The binder covers a largely nonpolar patch on a PIN domain-containing protein from Hyphomicrobiales. Target helices supply phenylalanine, leucine and alanine side chains, while neighbouring loops and strands offer exposed backbone and some charged groups.

Target sequence: MRLLLDTHVLIAFSKGQLERTYPVIATGLALTEHDVALSAVSLWEIAIKARLGKLDAGMPPANLAVFFEAAGLTILPITHHHVVAEVSPEPVTRDPFDRLLLAQCWTEQRFLVTVDHALRDHPLAARFP

The binder is a helical minibinder of 63 residues.

Starting sequence: QSEELVRENDVLNLSVLDRLWRSFLAERERRKAAGSTATFSEDLAEFAEIIRAEARRVRAARQ

Folding the sequences together gives this model.
């Protein structure tokens, strides 16, 4: 399955708390082989909200980027195709970071790994067996 | 076709990466407590070989 991590899942990973925080997601990821990516959107959200004191990722987003690259995992850039995409069905969330993550899933044929109630009912939300 | 199968076998499972990441963070904390001034990148370079070894082990298990 081709996956994209949402920002909350990425933060739990960065803190070494993925299994404790999101045990269902951690189990689902262990049971199946996946092509997993993170997004520049999530790194940008972390950088902005950490500066504003609204978010603690446990480390600078640049360190997460270095680790993912060292592990051979994909970091999706933001492209004009992502920013102009019209996702169907219309996302119920008004959060521009979440909408852009869904737009990347739509464009890149990936499913979003999320626990957010506003996102998890969307057809592009990942479902694990 | 065979290239597609090899590429599928080269990707580490995220749960394995999560376990390795947690181990790396714990080791960094131990080194800092012992007085290390190594940067994140210096510590990660040492840890990167552990990541590559695990990838080799996963590929070997497919034989």
């Amino acid at each position: 399955m081709r996956l994209l991590l949402d920002t909350h899942v990425l933060i739990a990973f960065s803190k070494g708390q993925l299994e404790r925080t999101y045990p269902v997601i951690a189990t689902g990821l262990a049971l199946t082989e996946h092509d997993v990516a993170l997004s520049a959107v999530s790194l940008w959200e972390i950088a902005i909200k950490a500066r504003l004191g609204k978010l603690d990722a446990g480390m600078p987003p640049a360190n997460l980027a270095v680790f993912f690259e060292a592990a051979g995992l994909t970091i999706l850039p933001i492209t004009h195709h992502h920013v102009v995409a019209e996702v169907s069905p219309e996302p119920v969330t008004r959060d521009p970071f979440d909408r852009l993550l869904l737009a990347q899933c739509w464009t890149e044929q990936r499913f979003l790994v999320t626990v957010d109630h506003a996102l998890r009912d969307h057809p592009l939300a990942a479902r694990f067996p | 076709q065979s290239e597609e199968l090899v590429r599928e076998n080269d990707v580490l499972n995220l749960s394995v990466l999560d376990r390795l990441w947690r181990s790396f963070l714990a080791e960094r904390e131990r080194r800092k407590a012992a007085g290390s001034t190594a940067t994140f990148s210096e510590d990660l370079a040492e840890f990167a070989e552990i990541i590559r070894a695990e990838a080799r082990r996963v590929r070997a298990a497919r034989q």

All structures and outcomes here come from a structure prediction model, and real binding may differ. Each round alters the current lead, meaning the best design so far, and is judged against it.

## Round 1: Asp18Asn + Phe47Asn

With Asp18Asn + Phe47Asn, predicted binding stays about where it is. In the starting design, binder Asp18 on helix 2 rests against target Phe13 and Leu18, while binder Phe47 on helix 3 grazes target Phe67. The variant cannot be placed reliably, so contacts do not explain the tie. Neither change is kept.

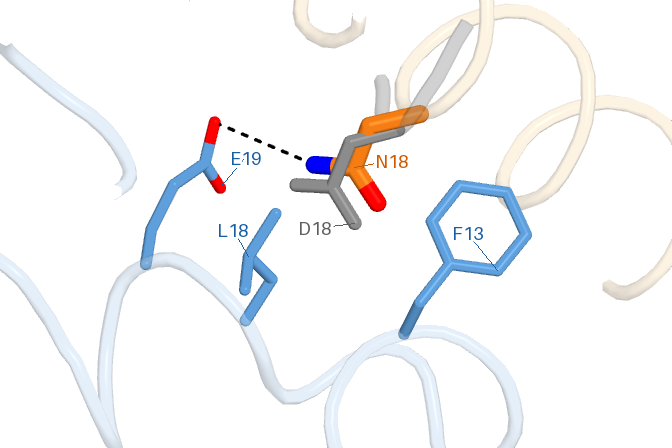
Asp18Asn, with the old side chain in gray, the new one in orange, and target Phe13, Leu18 and Glu19 in blue. These views use one predicted model apiece and draw its polar contacts as dashes; the text follows the consensus of the predictions, so the two can differ.

## Round 2: Asp18Phe

Variant Asp18Phe is predicted to be affinity-lowering. An aromatic ring replaces the small carboxylate beside target Phe13 and Leu18, and the binding geometry becomes uncertain. Those neighbours are hydrophobic, but the ring may be too bulky for the space along the target loop. Asp18 stays.

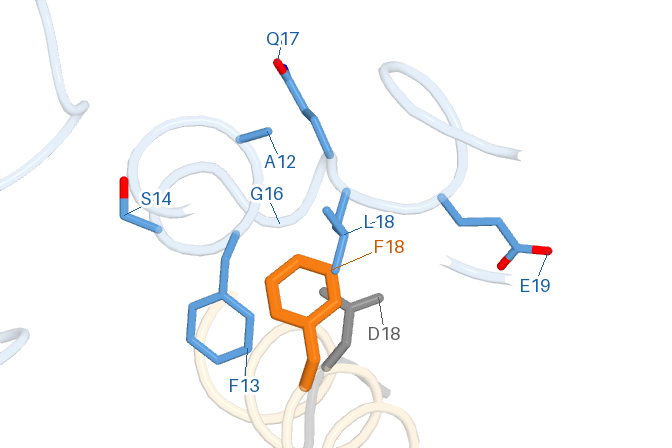
Asp18Phe laid onto the earlier design's pose, beside target Phe13, Gly16, Gln17, Leu18 and Glu19.

## Round 3: Ile51Val

Relative to the current lead, Ile51Val is expected to benefit binding greatly. On binder helix 3, isoleucine contacts target Phe67 and Ala71, whereas the shorter valine keeps only Ala71. Binder Asp18 gains hydrogen bonds to the backbone of target Leu18 and Glu19, binder Leu14 replaces Leu17 against target Leu73, and binder Trp21 loses target Phe13. Trimming one carbon may let the helices settle differently. The change is carried forward.

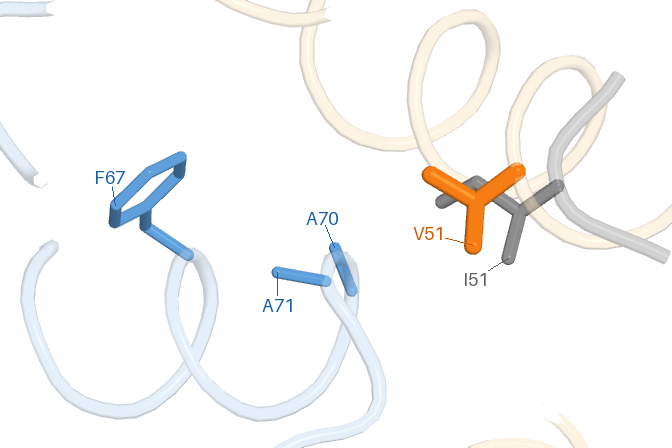
Ile51Val with target Phe67, Ala70 and Ala71.

## Round 4: Asp10Arg

Asp10Arg leaves a binder predicted to be about equally good. The aspartate on binder helix 1 has no steady partner, and the longer arginine only brushes target Asp35 and Thr74, perhaps too loosely for its charge to matter. Binder Val6 also picks up target Gly72 and Leu73. The current lead stands.

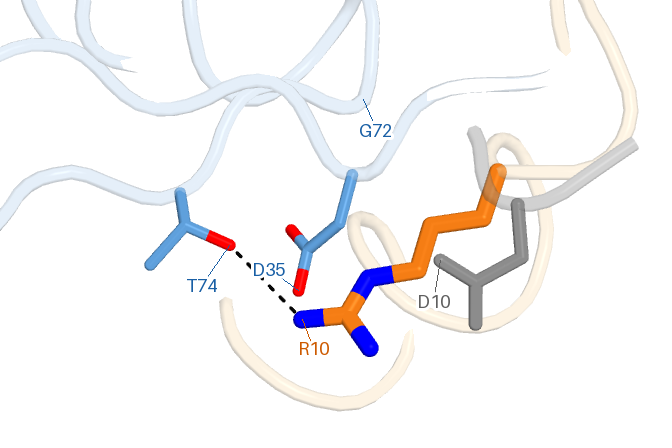
Asp10Arg with target Asp35, Gly72 and Thr74.

## Round 5: Asp18Val + Leu25Thr

With Asp18Val + Leu25Thr, computed binding goes down sharply. Valine's side chain cannot reproduce the hydrogen bonds from binder Asp18 to the target loop, while binder Leu25 had only skimmed target Lys15 and Gly16. Both replacements are also beta-branched, which may weaken helix 2. No dependable structure emerges to test either idea, and both changes are dropped.

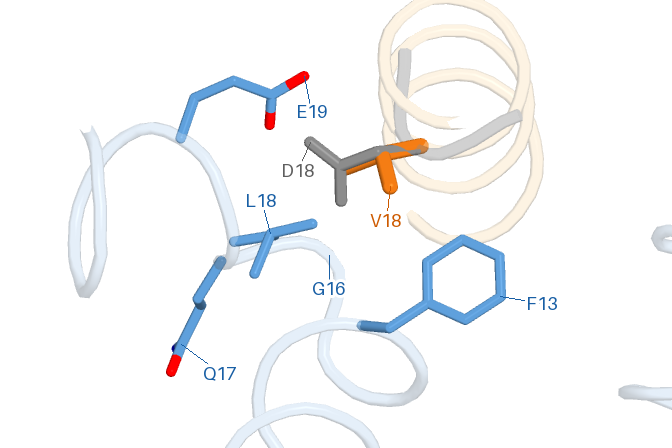
Asp18Val with target Phe13 and the loop from Gly16 to Glu19.

## Round 6: Ser15Val

Variant Ser15Val is modelled as affinity-enhancing. Serine on binder helix 2 touches target Ala30, and valine spans both Ala26 and Ala30, plausibly a better match for their methyl groups. Binder Asp18 adds a hydrogen bond to the backbone of target Gln17, and binder Arg19 forms a salt bridge with target Glu19, although binder Arg22 nears the like charge of target Arg20. Val15 joins the current lead.

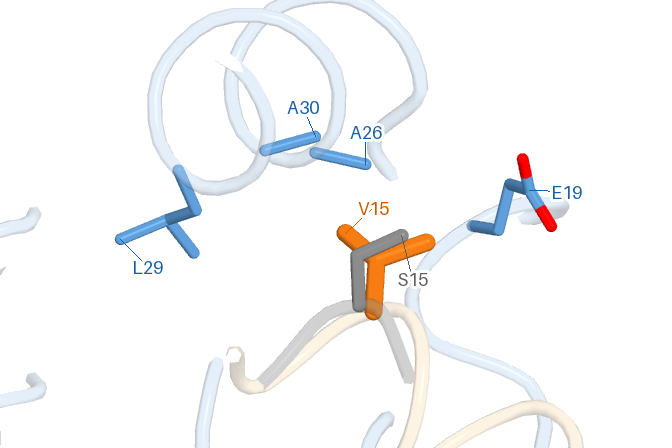
Ser15Val with target Glu19, Ala26, Leu29 and Ala30.

## Round 7: Phe47Leu + Val51Tyr

Phe47Leu + Val51Tyr is expected to be highly detrimental to binding. In the current lead, binder Phe47 lies on target Ala71, and binder Val51 lightly touches target Ala70 and Ala71. The variant has no trustworthy placement. Crowding by tyrosine would fit the earlier preference for valine over isoleucine, though the leucine may contribute. Neither is kept.

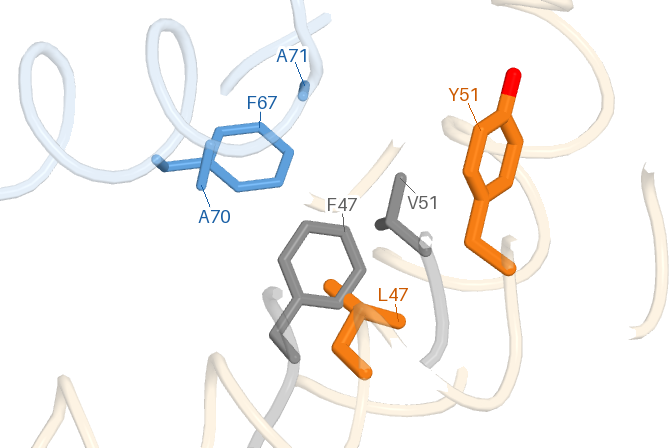
Phe47Leu + Val51Tyr with target Phe67, Ala70 and Ala71.

## Round 8: Asp18Met

Asp18Met leaves a much weaker binder in the prediction. Binder Asp18 now hydrogen-bonds to the backbone of target Gln17, Leu18 and Glu19, and with methionine the complex is poorly defined. A carboxylate is well suited to accepting bonds from backbone amides, and their loss probably outweighs any relief of repulsion from target Glu19. Asp18 is retained.

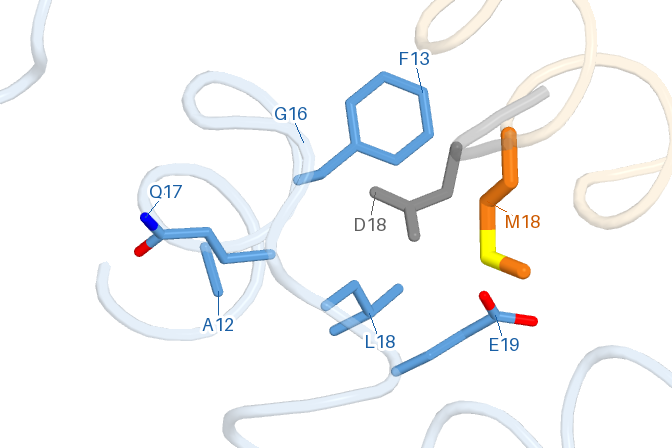
Asp18Met with target Phe13, Gln17, Leu18 and Glu19.

## Round 9: Asp18Trp + Trp21His

With Asp18Trp + Trp21His, modelled binding falls steeply. The pair removes the loop-binding carboxylate along with binder Trp21, which contacts target Phe67 and hydrogen-bonds to the backbone of target Ser14. The new contacts cannot be read with confidence. Losing Asp18 could be enough to explain the fall, so the effect of histidine remains unknown. Both are discarded.

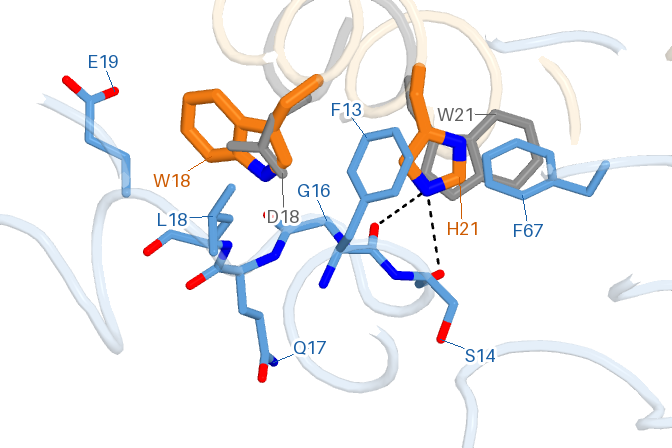
Asp18Trp + Trp21His with target Phe13, Ser14, Leu18, Glu19 and Phe67.

## Round 10: Asp10Arg + Ala48Val

Variant Asp10Arg + Ala48Val is computed to be affinity-enhancing. Where aspartate had no stable contact, binder Arg10 forms a salt bridge with target Asp35 and a hydrogen bond to target Thr74. Binder Val48, like the alanine before it, sits on target Ala70. Binder helix 1 gains contacts with target Glu69 and Ala70, while binder Leu14 and Phe47 shed some packing.

Arginine alone was neutral in an earlier lead, so the gain may come from Val48 or from arginine in its new surroundings. Both changes are carried forward.

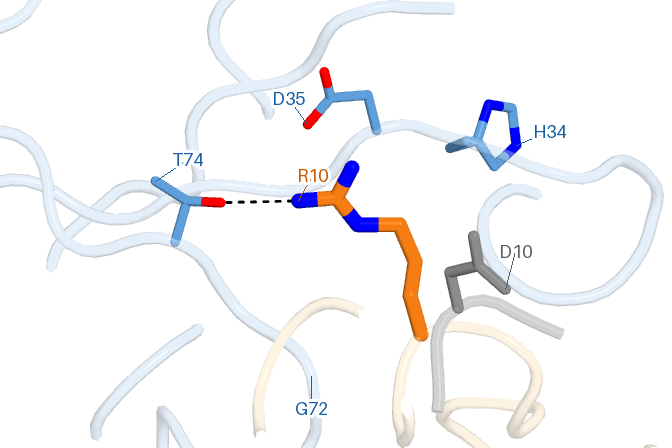
Asp10Arg with target His34, Asp35, Gly72 and Thr74.

## Round 11: Leu14Asp + Phe40Val

Against the current lead, Leu14Asp + Phe40Val is predicted to harm binding severely. Binder Leu14 nestles among target Phe13, Val36 and Leu73, and binder Phe40 covers target Met59, Pro60 and Asn63. The variant finds no reliable orientation. Burying a charge and shrinking an aromatic contact are both plausible costs, which this pair cannot separate. Neither is adopted.

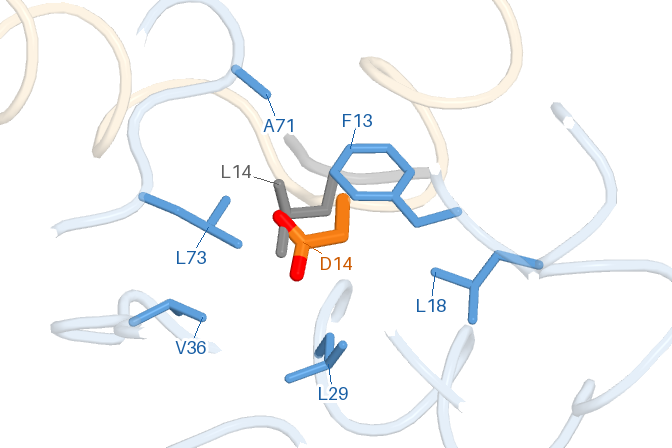
Leu14Asp with target Phe13, Leu29, Val36 and Leu73.

## Round 12: Val6Ala + Asp18Gln

Val6Ala + Asp18Gln leaves a binder expected to be far weaker. Binder Ala6 keeps target Glu69 and Gly72 but loses Leu73. Binder Gln18 bonds to the target backbone at Phe13, Gly16 and Gln17, giving up the bonds to Leu18 and Glu19, which suggests that the longer side chain sits out of register. Binder Arg10 also loses its salt bridge, and binder Arg22 its hold on target Gly16. The pair is set aside.

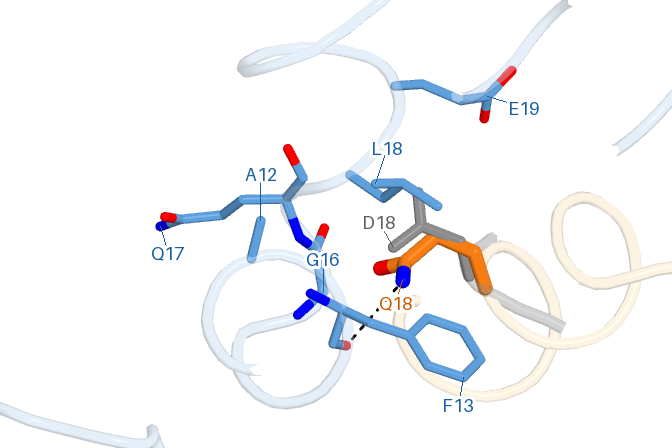
Asp18Gln with target Phe13, Gly16, Gln17, Leu18 and Glu19.

## Round 13: Leu25Tyr + Val48Met

With Leu25Tyr + Val48Met, predicted binding goes down. Binder Leu25 only skims target Ser14 to Gly16, whereas tyrosine reaches target Gly58 and bonds to its backbone. Binder Met48 remains on target Ala70. However, binder Leu5 loses target Ala70, and binder Val6 loses target Glu69 and Leu73, so the larger side chains may displace helix 1. The current lead is unchanged.

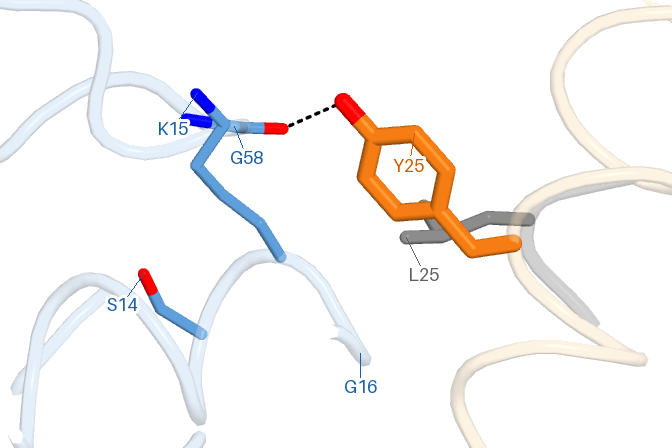
Leu25Tyr with target Ser14, Lys15, Gly16 and Gly58.

## Round 14: Val6Pro + Asp18Gln

Variant Val6Pro + Asp18Gln is modelled as strongly affinity-lowering. Proline, which tends to disrupt helices, loses the valine's contacts with target Glu69, Gly72 and Leu73. Binder Gln18 bonds to the backbone of target Phe13 instead of Gln17 through Glu19. Both glutamine variants also alter binder Val6, so neither isolates the cause. These changes are dropped.

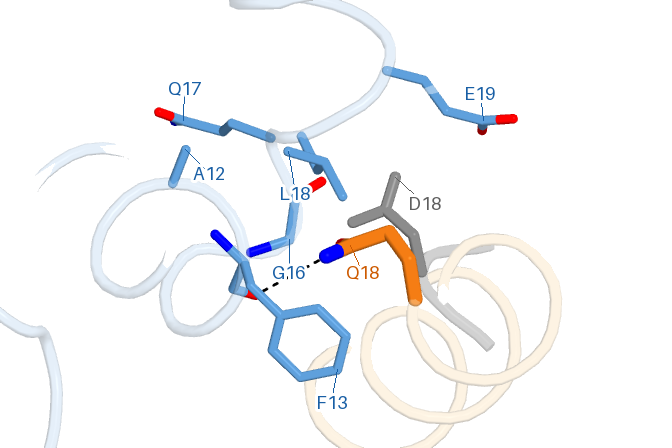
Asp18Gln with target Ala12, Phe13 and the loop from Gly16 to Glu19.

## Round 15: Leu17Val + Trp21Thr

Leu17Val + Trp21Thr is expected to be beneficial for binding. Binder Val17 keeps the leucine's partners, target Phe13 and Ala71. Binder Thr21 gives up the tryptophan's contacts with target Ser14 and Met59, but retains Phe67 and adds Gly16. Binder Leu14, Asp18 and Leu25 gain packing on target Leu29, Gly16 and Lys15 respectively, although binder Arg22 loses a salt bridge to target Glu19. Smaller side chains may let helix 2 lie closer. Both are kept.

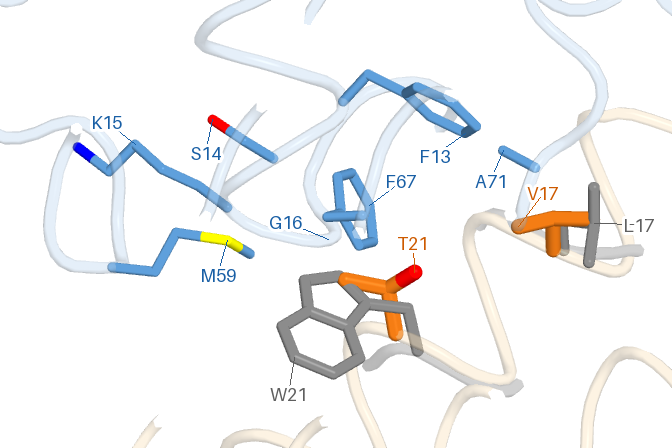
Leu17Val + Trp21Thr with target Phe13, Ser14, Gly16, Met59, Phe67 and Ala71.

## Round 16: Asn13Val

Asn13Val leaves a binder predicted to be weaker. Either residue, in the loop before binder helix 2, touches target Ala30. Binder Asn9 gains packing on target Ala70, while binder Leu14 loses target Leu29. The contacts explain little, though asparagine may tolerate a turn geometry that valine resists. Asn13 stays.

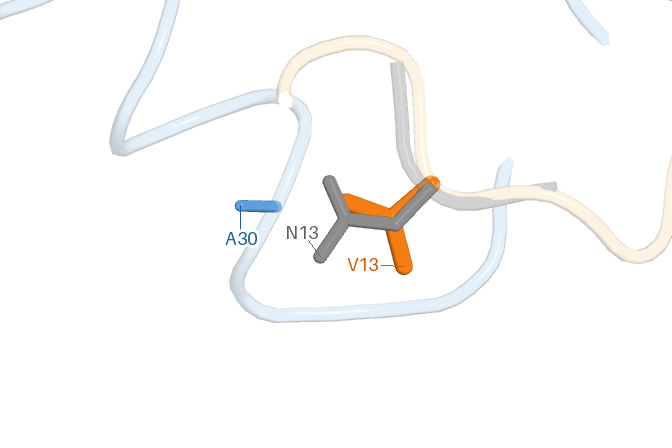
Asn13Val with target Ala30.

## The final design and what the target favors

The best design is that of round 15, predicted to bind far better than the start. It carries Asp10Arg + Ser15Val + Leu17Val + Trp21Thr + Ala48Val + Ile51Val.

Final sequence: QSEELVRENRVLNLVVVDRLTRSFLAERERRKAAGSTATFSEDLAEFVEIVRAEARRVRAARQ

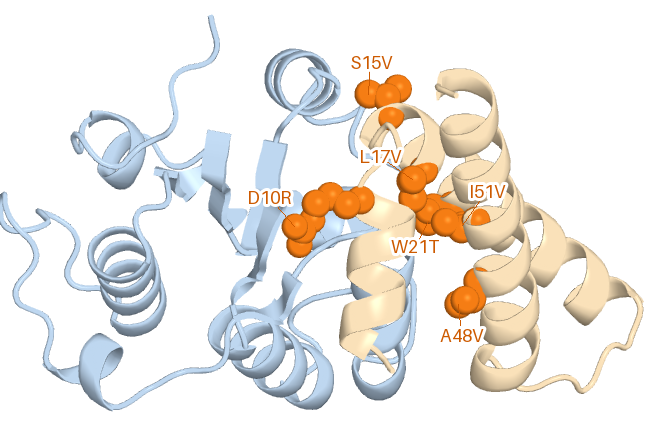
The final complex, with the target pale blue, the binder pale orange and side chains that differ from the start as orange spheres.

The predictions favor a short hydrogen-bond acceptor at binder position 18, where aspartate grips the backbone of target Gln17 to Glu19. Only asparagine, of similar size, appears there without a loss, in a paired change made before those bonds formed. Around it they favor nonpolar packing: binder Leu14 among target Phe13, Leu29, Val36 and Leu73, binder Phe40 on target Met59 and Pro60, and binder Leu44 and Phe47 on target Phe67.

Compact side chains suit the target's alanine-rich helices. Valine at binder positions 15 and 51 has support from single changes, while Val17 with Thr21, and Val48 with Arg10, are favored as pairs. At the edge, binder Val6 lies on target Gly72 and Leu73, and binder Arg10 bonds to target Thr74.

The predictions argue against hydrophobic or longer residues at binder position 18, and against valine at 13. On the less direct evidence of paired changes, they also disfavor a charge at 14, a small residue at 40, alanine or proline at 6, and added bulk at 25, 48 or 51.